The target is an L-aspartate/glutamate-specific racemase from Pseudomonadota.

Target sequence: MRLLGVLGGMSWESTVTYYQLLNRGVRERLGGLHSAPLLLHSVDFAGIAALQHAGDWDEAGRQLASAAQGLERAGAGALLLATNTMHKVAAAIEAAVDIPLLHIGDAVGEALRAQGVTRAALLGTRFTMQEAFYRERLGERYGIEVLVPDAAGMEEIDRVIYQELCQGRFLDASRAFYLDELERLKDRGAQAAILGCTEIGLLLEGVEAPLPLVDSGERHVAMGLEWLLGR

Starting minibinder sequence: MEELVEAAEAVLAEYSGLLSPEVKERLRELIDLVEEQAQRLEDNGDDDDDDRFFFDFLLDNLFVAVRFAYRQVDEAERRQ

Modelled complex:
């Protein structure tokens, strides 16, 4: 196994999730007492939040880049950023080190390219569906056009995530709405759908969706596991 | 945003005894931060991209914290 560097603490809850999935994934694949060889740099959340509150994204990027360099010097062969939102400063991290950043957009892009997809729907929070860093990565590196619902559709997709899915509530009406949105996106030429949070996959479990589904977080962890295993 | 804060307050109110102290404190902190930033956006209007991004960042973190709390509840209930 190779040594993976993890940039975390944004939040520590997200970092715990990645840590658990990476370790469970290694144990599932190798068995016995195997666990994931990791270096973790967990930042102080208050410090990062203060920089963002002040609008100082350049300094936030510099601090994460410095943490990445520390992980590289300690022997990490690749980096995983244990959060979606801070991929906004991924360019600063990538520029600061020679080891690869296992970017969530690449995890999705590789999976979609393997299926021959050139147009993909994206369902997630409003932030996820609107942020350019995700769409730019897929478009520029993979030639994949990202399609999102219209404004009303995005509003309802986002509401369901925050009002229902985060509480573990999976309502028939919301499932029907999501399936209708996927059908509309299919009619616009989407060949697959990217799920920006795992709870959407739970909502759609047990029904036939009009498009193949790709869970971004699941693909991101899988990319980390494949790298750890040298595959 | 009001829906996510309500969900966070509901897990605190209903499942307090099944949550670790760290998770409870974290939820309260993130609720406060989300509400403060929401008020800042309302007071200043919606024309500062950095303020909007910070609000979205806080919402994402609160969402993850709420899901983490419910997994802790689910695990505790299965052991009963």
């Amino acid at each position: 196994m190779r040594l993976l560097g993890v940039l975390g603490g944004m939040s520590w809850e997200s970092t715990v999730t990645y840590y658990q999935l990476l370790n469970r994934g290694v144990r599932e694949r190798l068995g016995g007492l195997h666990s994931a060889p990791l270096l973790l740099h967990s930042v102080d959340f208050a410090g990062i939040a203060a920089l963002q509150h002040a609008g100082d994204w350049d300094e936030a990027g510099r601090q994460l880049a410095s943490a990445a360099q520390g992980l590289e010097r300690a022997g990490a062969g690749a980096l995983l950023l244990a959060t979606n939102t801070m991929h906004k400063v991924a360019a600063a991290i990538e520029a600061a080190v020679d080891i690869p950043l296992l970017h969530i957009g690449d995890a999705v892009g590789e999976a979609l390219r393997a299926q021959g997809v050139t147009r993909a729907a994206l369902l997630g929070t409003r932030f996820t569906m609107q942020e350019a860093f995700y769409r730019e990565r897929l478009g520029e590196r993979y030639g994949i056009e990202v399609l999102v619902p219209d404004a009303a559709g995005m509003e309802e997709i986002d509401r369901v995530i925050y009002q229902e899915l985060c509480q573990g509530r999976f309502l028939d009406a919301s499932r029907a709405f999501y399936l209708d949105e996927l059908e509309r996106l299919k009619d616009r030429g989407a060949q697959a759908a990217i799920l920006g949070c795992t709870e959407i996959g739970l909502l759609l479990e047990g029904v036939e969706a009009p498009l193949p589904l790709v869970d971004s977080g699941e693909r991101h962890v899988a990319m980390g596991l494949e790298w750890l295993l040298g595959r | 945003m009001e829906e996510l804060v309500e969900a966070a307050e509901a897990v605190l109110a209903e499942y307090s005894g099944l949550l670790s102290p760290e998770v409870k404190e974290r939820l309260r902190e993130l609720i406060d931060l989300v509400e403060e930033q929401a008020q800042r956006l309302e007071d200043n209007g919606d024309d500062d991209d950095d303020d909007r991004f910070f609000f979205d960042f806080l919402l994402d973190n609160l969402f993850v914290a709420v899901r983490f709390a419910y997994r802790q509840v689910d695990e505790a209930e299965r052991r009963q």

Every structure and every change in binding described here comes from computer prediction, with nothing measured at the bench.

## Tyr70 to Trp

Which way does predicted affinity move when the binder's Tyr70 becomes Trp? It stays about where it is. Both rings rest against the target's Gln167 from the binder's third helix, so the larger one finds no new partner. Elsewhere, binder Phe63 reaches target Glu199, while binder Arg71 loses its hydrogen bond to target Thr17. The starting design remains our reference, the best design so far.

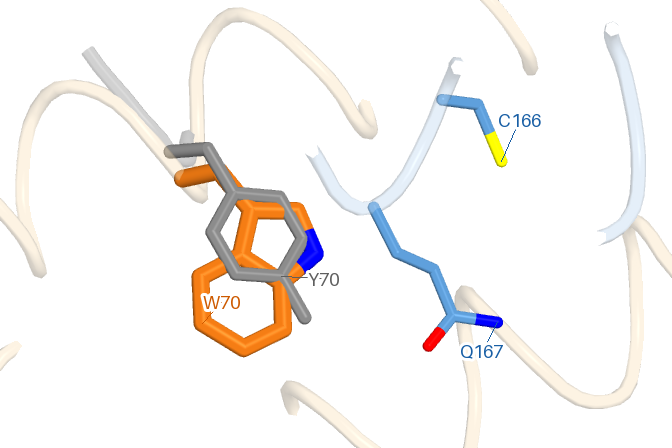
Tyr70 to Trp beside target Cys166 and Gln167, with the old side chain gray, the new one orange and the target's residues blue. These views use one predicted model apiece and draw its polar contacts as dashes; the text goes by what most predictions agree on, which may be fewer bonds.

## Arg26 to Lys

How would you describe modelled binding with Lys replacing Arg26 in the binder's second helix? Essentially unchanged. Lys gives up Arg's contact with target Phe45 but keeps the salt bridge to target Glu13, which suggests that either positive side chain will serve. The reference keeps Arg.

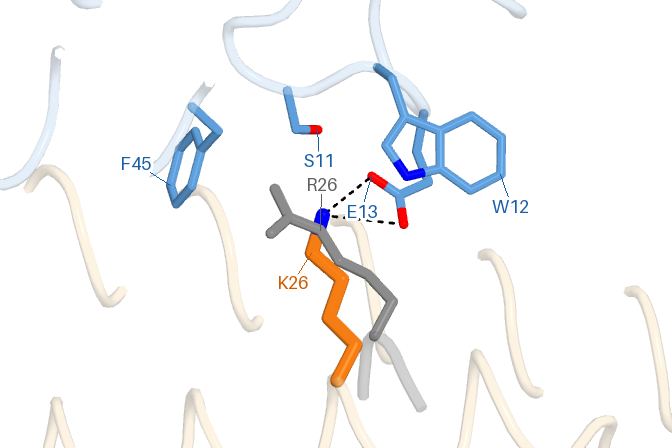
Arg26 to Lys near target Glu13 and Phe45.

## Val64 to His

Does changing the binder's Val64 to His hurt predicted binding? No, it is roughly neutral. Val lies against target Glu13 and Ser14 from the third helix, whereas His touches only Ser14. This polar patch seems to tolerate a larger, more polar side chain without rewarding it, and Val stays.

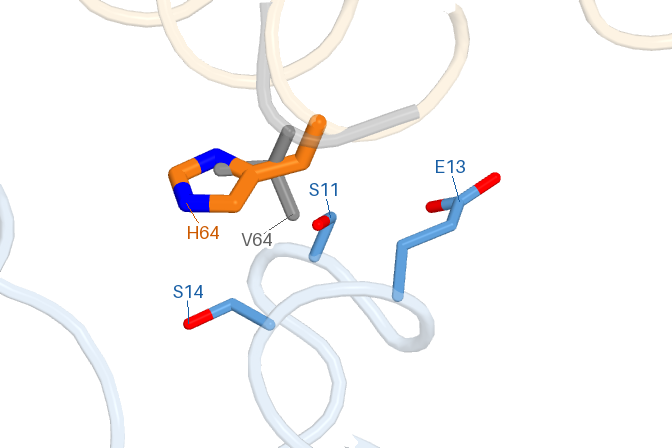
Val64 to His near target Ser11, Glu13 and Ser14.

## Leu30 to Glu

Where does Leu30 to Glu, in the binder's second helix, take the computed affinity? Downward. Leu sits against the target's Phe45, a natural pairing of hydrophobic groups. A carboxylate is probably a poor neighbour for that ring, but the variant's position on the target is too uncertain for us to read its contacts. We keep Leu.

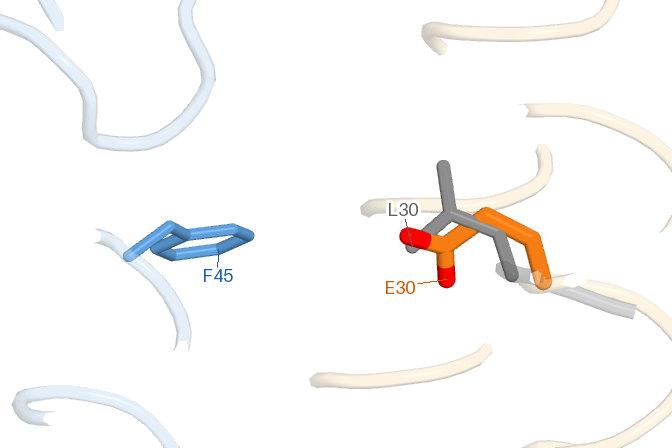
Leu30 to Glu, with target Phe45.

## Phe54 to Trp

What is the predicted outcome of Phe54 to Trp in the binder's third helix? Greatly improved binding. Phe contacts target Ala49, Gln52 and His53. Trp keeps Gln52 and trades the others for target Leu51, Gly55, Trp57, Ala60 and Met86, so its double ring appears to fill a largely hydrophobic pocket that Phe does not reach.

A few contacts disappear elsewhere, but the second helix gains hydrogen bonds: binder Gln37 to target Gln52, and binder Arg40 to the backbone of target Gln52 and His53. This variant becomes the reference.

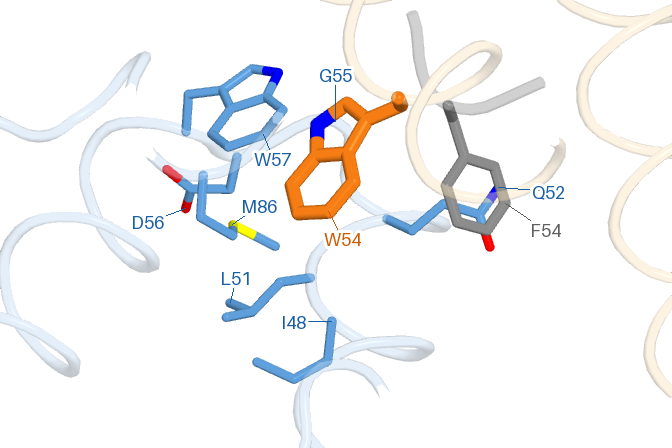
Phe54 to Trp among target Leu51, Gln52, Gly55, Trp57 and Met86.

## Tyr70 to Trp alongside Trp54

With Trp54 in place, would the binder's Tyr70 to Trp mutation be expected to harm binding? No, it makes little difference. Either ring still meets only target Gln167. Binder Arg67 picks up a hydrogen bond to the backbone of target Cys166, with no clear benefit, and the reference stands.

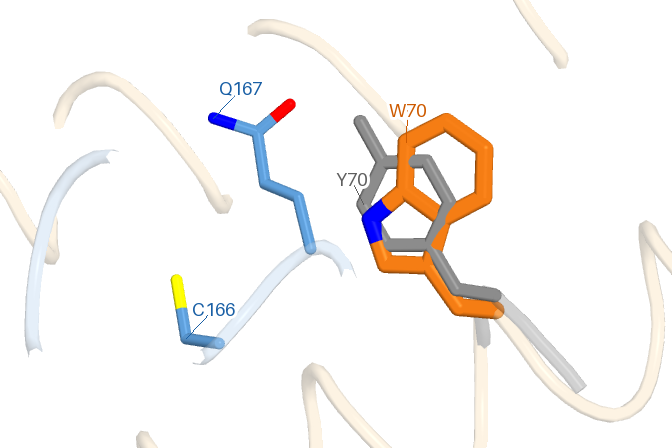
Tyr70 to Trp next to target Cys166 and Gln167.

## Ala7 to Thr

In which direction does Ala7 to Thr, in the binder's first helix, shift predicted affinity? Upward. Ala touches only target Gln167. Thr holds that contact, adds target Cys166 and forms a hydrogen bond to the backbone of target Tyr162. With both a methyl and a hydroxyl, Thr plausibly suits a spot that offers close packing and a backbone partner. Thr7 joins Trp54 in the new reference.

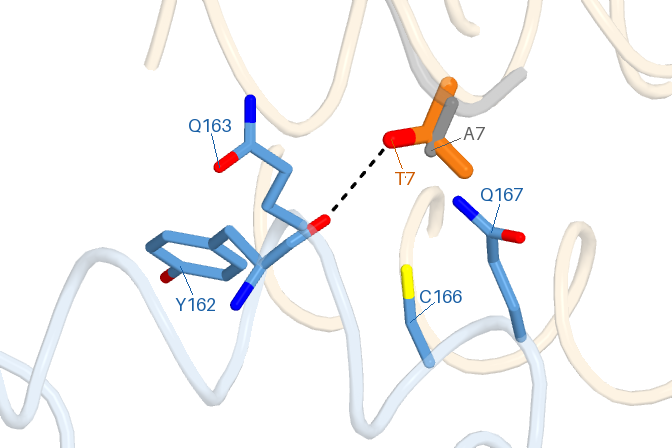
Ala7 to Thr beside target Tyr162, Cys166 and Gln167.

## Asp56 to Trp

What becomes of modelled binding when Asp56, in the binder's third helix, changes to Trp? It is about the same. Asp forms a hydrogen bond to target Thr85 and touches target Phe127. Trp loses the bond but spreads across target Thr85, Phe127, Thr128, Glu131 and Phe133. Meanwhile, binder Phe55 and Leu59 reach target Phe127 as binder Phe53 leaves it. Gains and losses may simply cancel, so a wider footprint need not mean a better design. Asp stays.

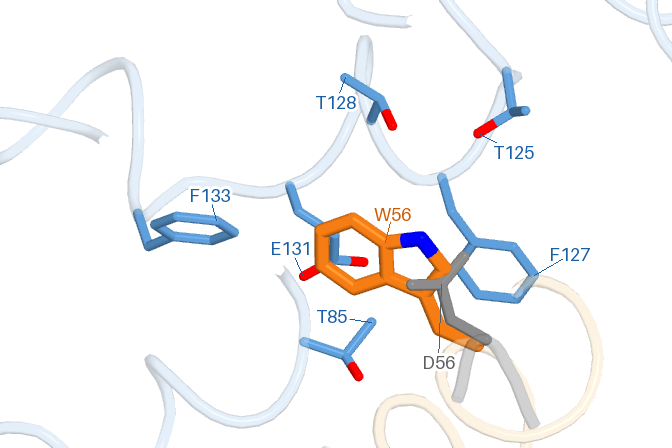
Asp56 to Trp against target Thr85, Phe127, Thr128, Glu131 and Phe133.

## Tyr70 to Trp alongside Thr7 and Trp54

Now that the binder's Thr7 also touches target Gln167, does Tyr70 to Trp damage predicted binding? No, the effect is negligible. Trp keeps Tyr's contact with Gln167 and this time adds a hydrogen bond to that residue's backbone. A bond in a model evidently does not guarantee a gain, and the reference retains Tyr.

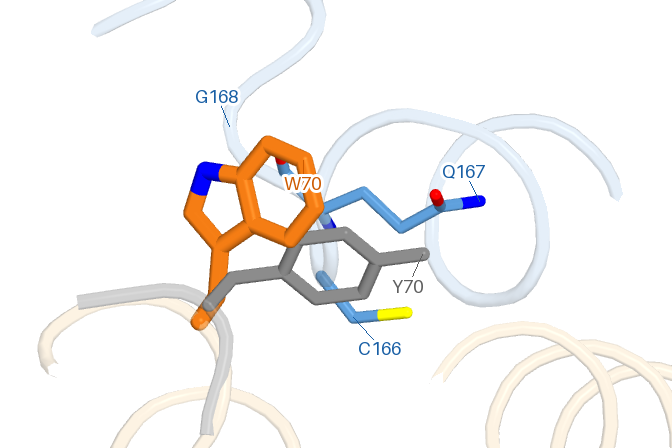
Tyr70 to Trp near target Cys166, Gln167 and Gly168.

## Trp54 to His

Which way does the expected affinity go if the binder's Trp54 becomes His? Sharply downward. His leaves the pocket around target Trp57 and Met86 and sits against target Ala49, Gln52 and His53, much as Phe does. It forms a hydrogen bond to target Gln52, but binder Gln37 and Arg40 lose theirs to that residue. Taken together, Phe, His and Trp suggest that this site needs a ring large enough to fill the pocket. We hold on to Trp54.

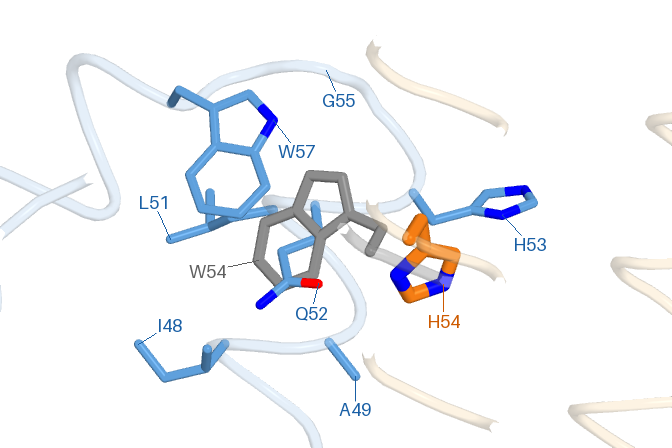
Trp54 to His among target Ala49, Leu51, Gln52, His53 and Trp57.

## Asp60 to Ala

How does predicted binding fare with Asp60 to Ala in the binder's third helix? It is severely impaired. Asp only grazes target Ser14 and Thr83, and Ala makes no consistent contact, so the local picture hardly explains so large a drop. Farther off, binder Leu30 leaves target Phe45, and binder Glu36 and Gln37 lose hydrogen bonds to target His53 and Gln52, although other contacts appear. Asp may help seat the binder as a whole, and it remains in the reference.

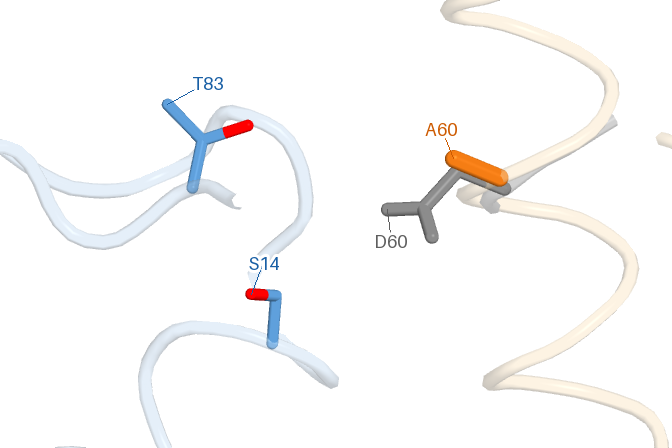
Asp60 to Ala near target Ser14 and Thr83.

## Phe63 to Tyr

Is there a predicted penalty for Phe63 to Tyr in the binder's third helix? No, it is close to neutral. Both rings nestle against target Ile161, Tyr162, Cys166 and Glu199, and Tyr's hydroxyl adds a hydrogen bond to Glu199. That bond may only repay the cost of taking the hydroxyl out of water. Phe stays.

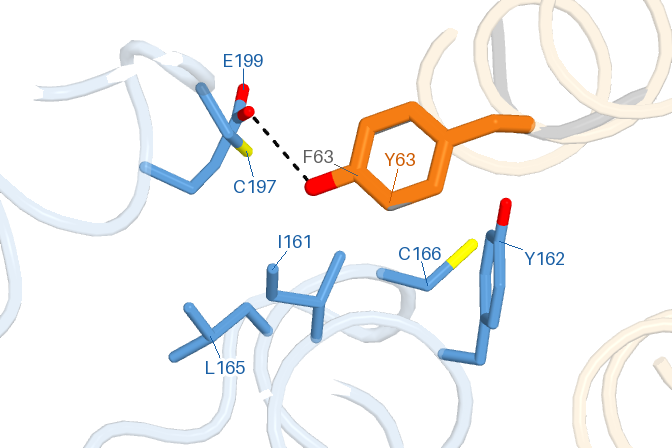
Phe63 to Tyr among target Ile161, Tyr162, Cys166 and Glu199.

## Arg67 to Glu

Where does computed affinity head with Arg67 to Glu in the binder's third helix? Down. Both side chains touch target Cys166, but Arg forms a salt bridge with target Glu199, whereas Glu puts a second negative charge beside it. Losing the attraction is a likely cause, and repulsion may contribute. The reference keeps Arg67.

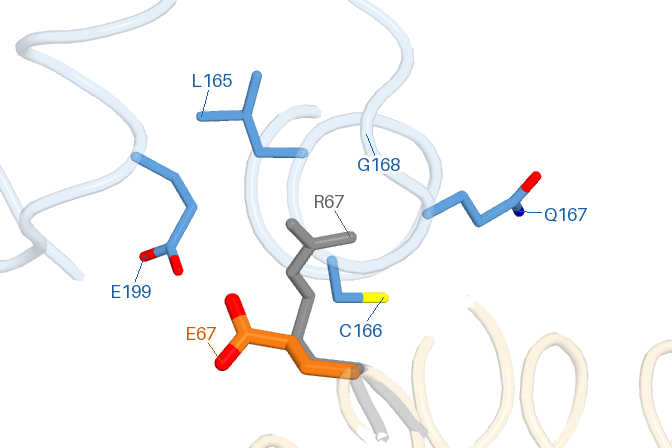
Arg67 to Glu beside target Cys166 and Glu199.

## Leu59 to Ala

What does the model make of Leu59 to Ala in the binder's third helix? It predicts weaker binding. Leu and Ala each just brush target Tyr162, so the contacts do not account for the loss. Leu might support neighbouring side chains or the binder's own fold, though that is conjecture. The mutation is dropped.

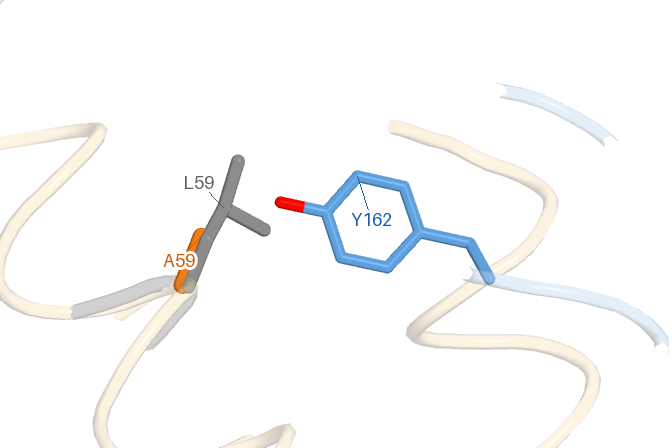
Leu59 to Ala, with target Tyr162.

## Phe55 to Leu

Should we expect Phe55 to Leu, in the binder's third helix, to hurt binding? No, the prediction actually improves. Neither side chain keeps a consistent contact with the target, and the interface offers no explanation. Leu generally favors helices more than Phe does and might steady the stretch carrying binder Trp54. Leu55 enters the reference alongside Thr7 and Trp54.

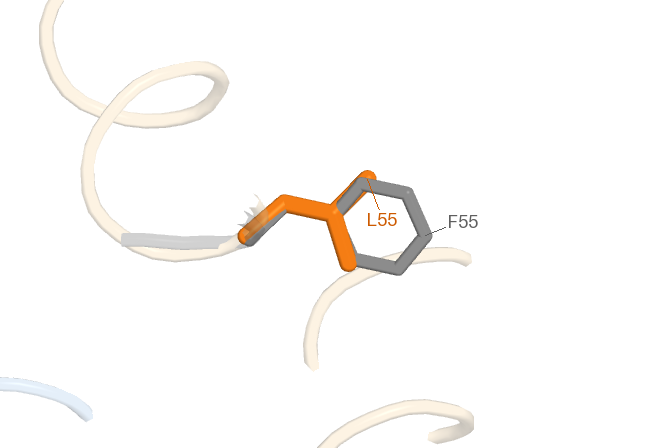
Phe55 to Leu, with no target residue near enough to be drawn.

## Glu3 to Pro

Which way does Glu3 to Pro, in the binder's first helix, push predicted affinity? Downward. Both residues touch target Gln163. Pro removes a negative charge close to target Asp158, and binder Glu6 gains a hydrogen bond to Gln163, so the contacts give no reason for a loss. Perhaps Pro's rigid ring alters the start of the helix. Glu stays.

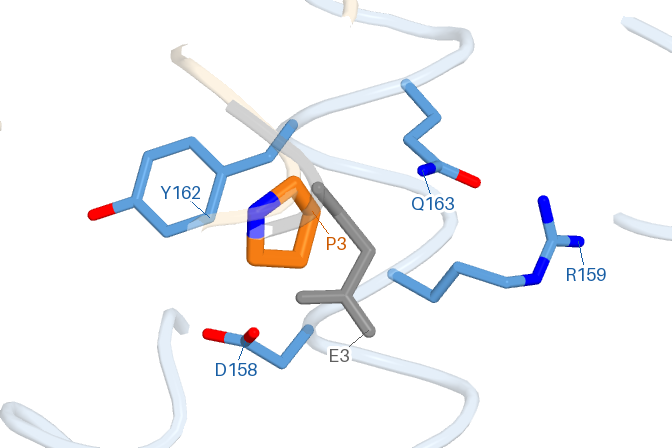
Glu3 to Pro near target Asp158 and Gln163.

## Arg67 to Met

How would you characterise modelled binding with the binder's Arg67 changed to Met? Impaired. Met lies against target Cys166 and Glu199 but cannot form Arg's salt bridge, and binder Leu4 loses touch with target Cys166. Since neutral Met and negative Glu both fall short, the missing positive charge is the simplest shared explanation. We retain Arg67.

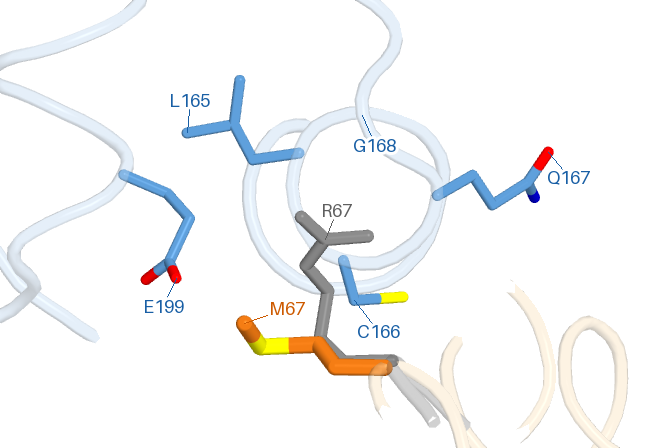
Arg67 to Met beside target Cys166 and Glu199.

## Arg26 to Lys alongside Thr7, Trp54 and Leu55

On the current reference, does the binder's Arg26 to Lys mutation cost any predicted affinity? No, it is essentially neutral. Each side chain makes a salt bridge to target Glu13, again suggesting that the two are interchangeable here. The reference is unchanged.

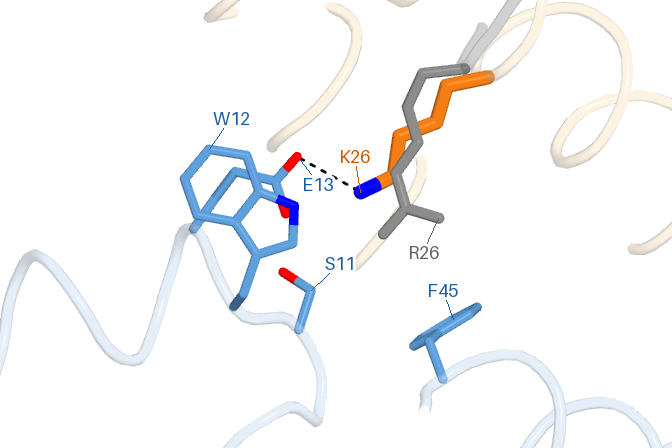
Arg26 to Lys near target Ser11, Trp12, Glu13 and Phe45.

## What this target wants

The best design carries Ala7 to Thr, Phe54 to Trp and Phe55 to Leu. It is predicted to bind far better than the starting design, and its interface is modelled with confidence.

Final sequence: MEELVETAEAVLAEYSGLLSPEVKERLRELIDLVEEQAQRLEDNGDDDDDDRFWLDFLLDNLFVAVRFAYRQVDEAERRQ

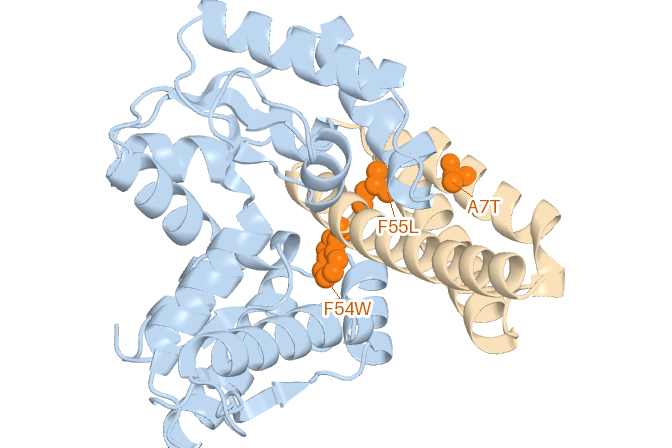
The final complex, with the target pale blue, the binder pale orange and the side chains that differ from the start shown as orange spheres.

The predictions favor an interface built on the binder's third helix, above all with Trp54 in the pocket around target Trp57 and Met86. Binder Phe53, Phe57 and Asn61 also engage the target, though their importance is untested. Binder position 63 accepts Phe or Tyr, position 67 is best served by positive Arg facing target Glu199, and position 60 strongly prefers Asp, which forms a hydrogen bond to target Thr85 in the final model.

On the binder's other helices, the predictions favor small, hydroxyl-bearing Thr7 by the backbone of target Tyr162, hydrophobic Leu30 against target Phe45, and either Arg or Lys at position 26 opposite target Glu13. They also favor Leu at binder positions 55 and 59, for reasons the contacts do not reveal.

In the binder, they argue against smaller rings at position 54, Ala at 59 or 60, Glu or Met at 67, Glu at 30 and Pro at 3. Extra bulk at positions 56, 64 and 70 is tolerated but brings no clear predicted gain.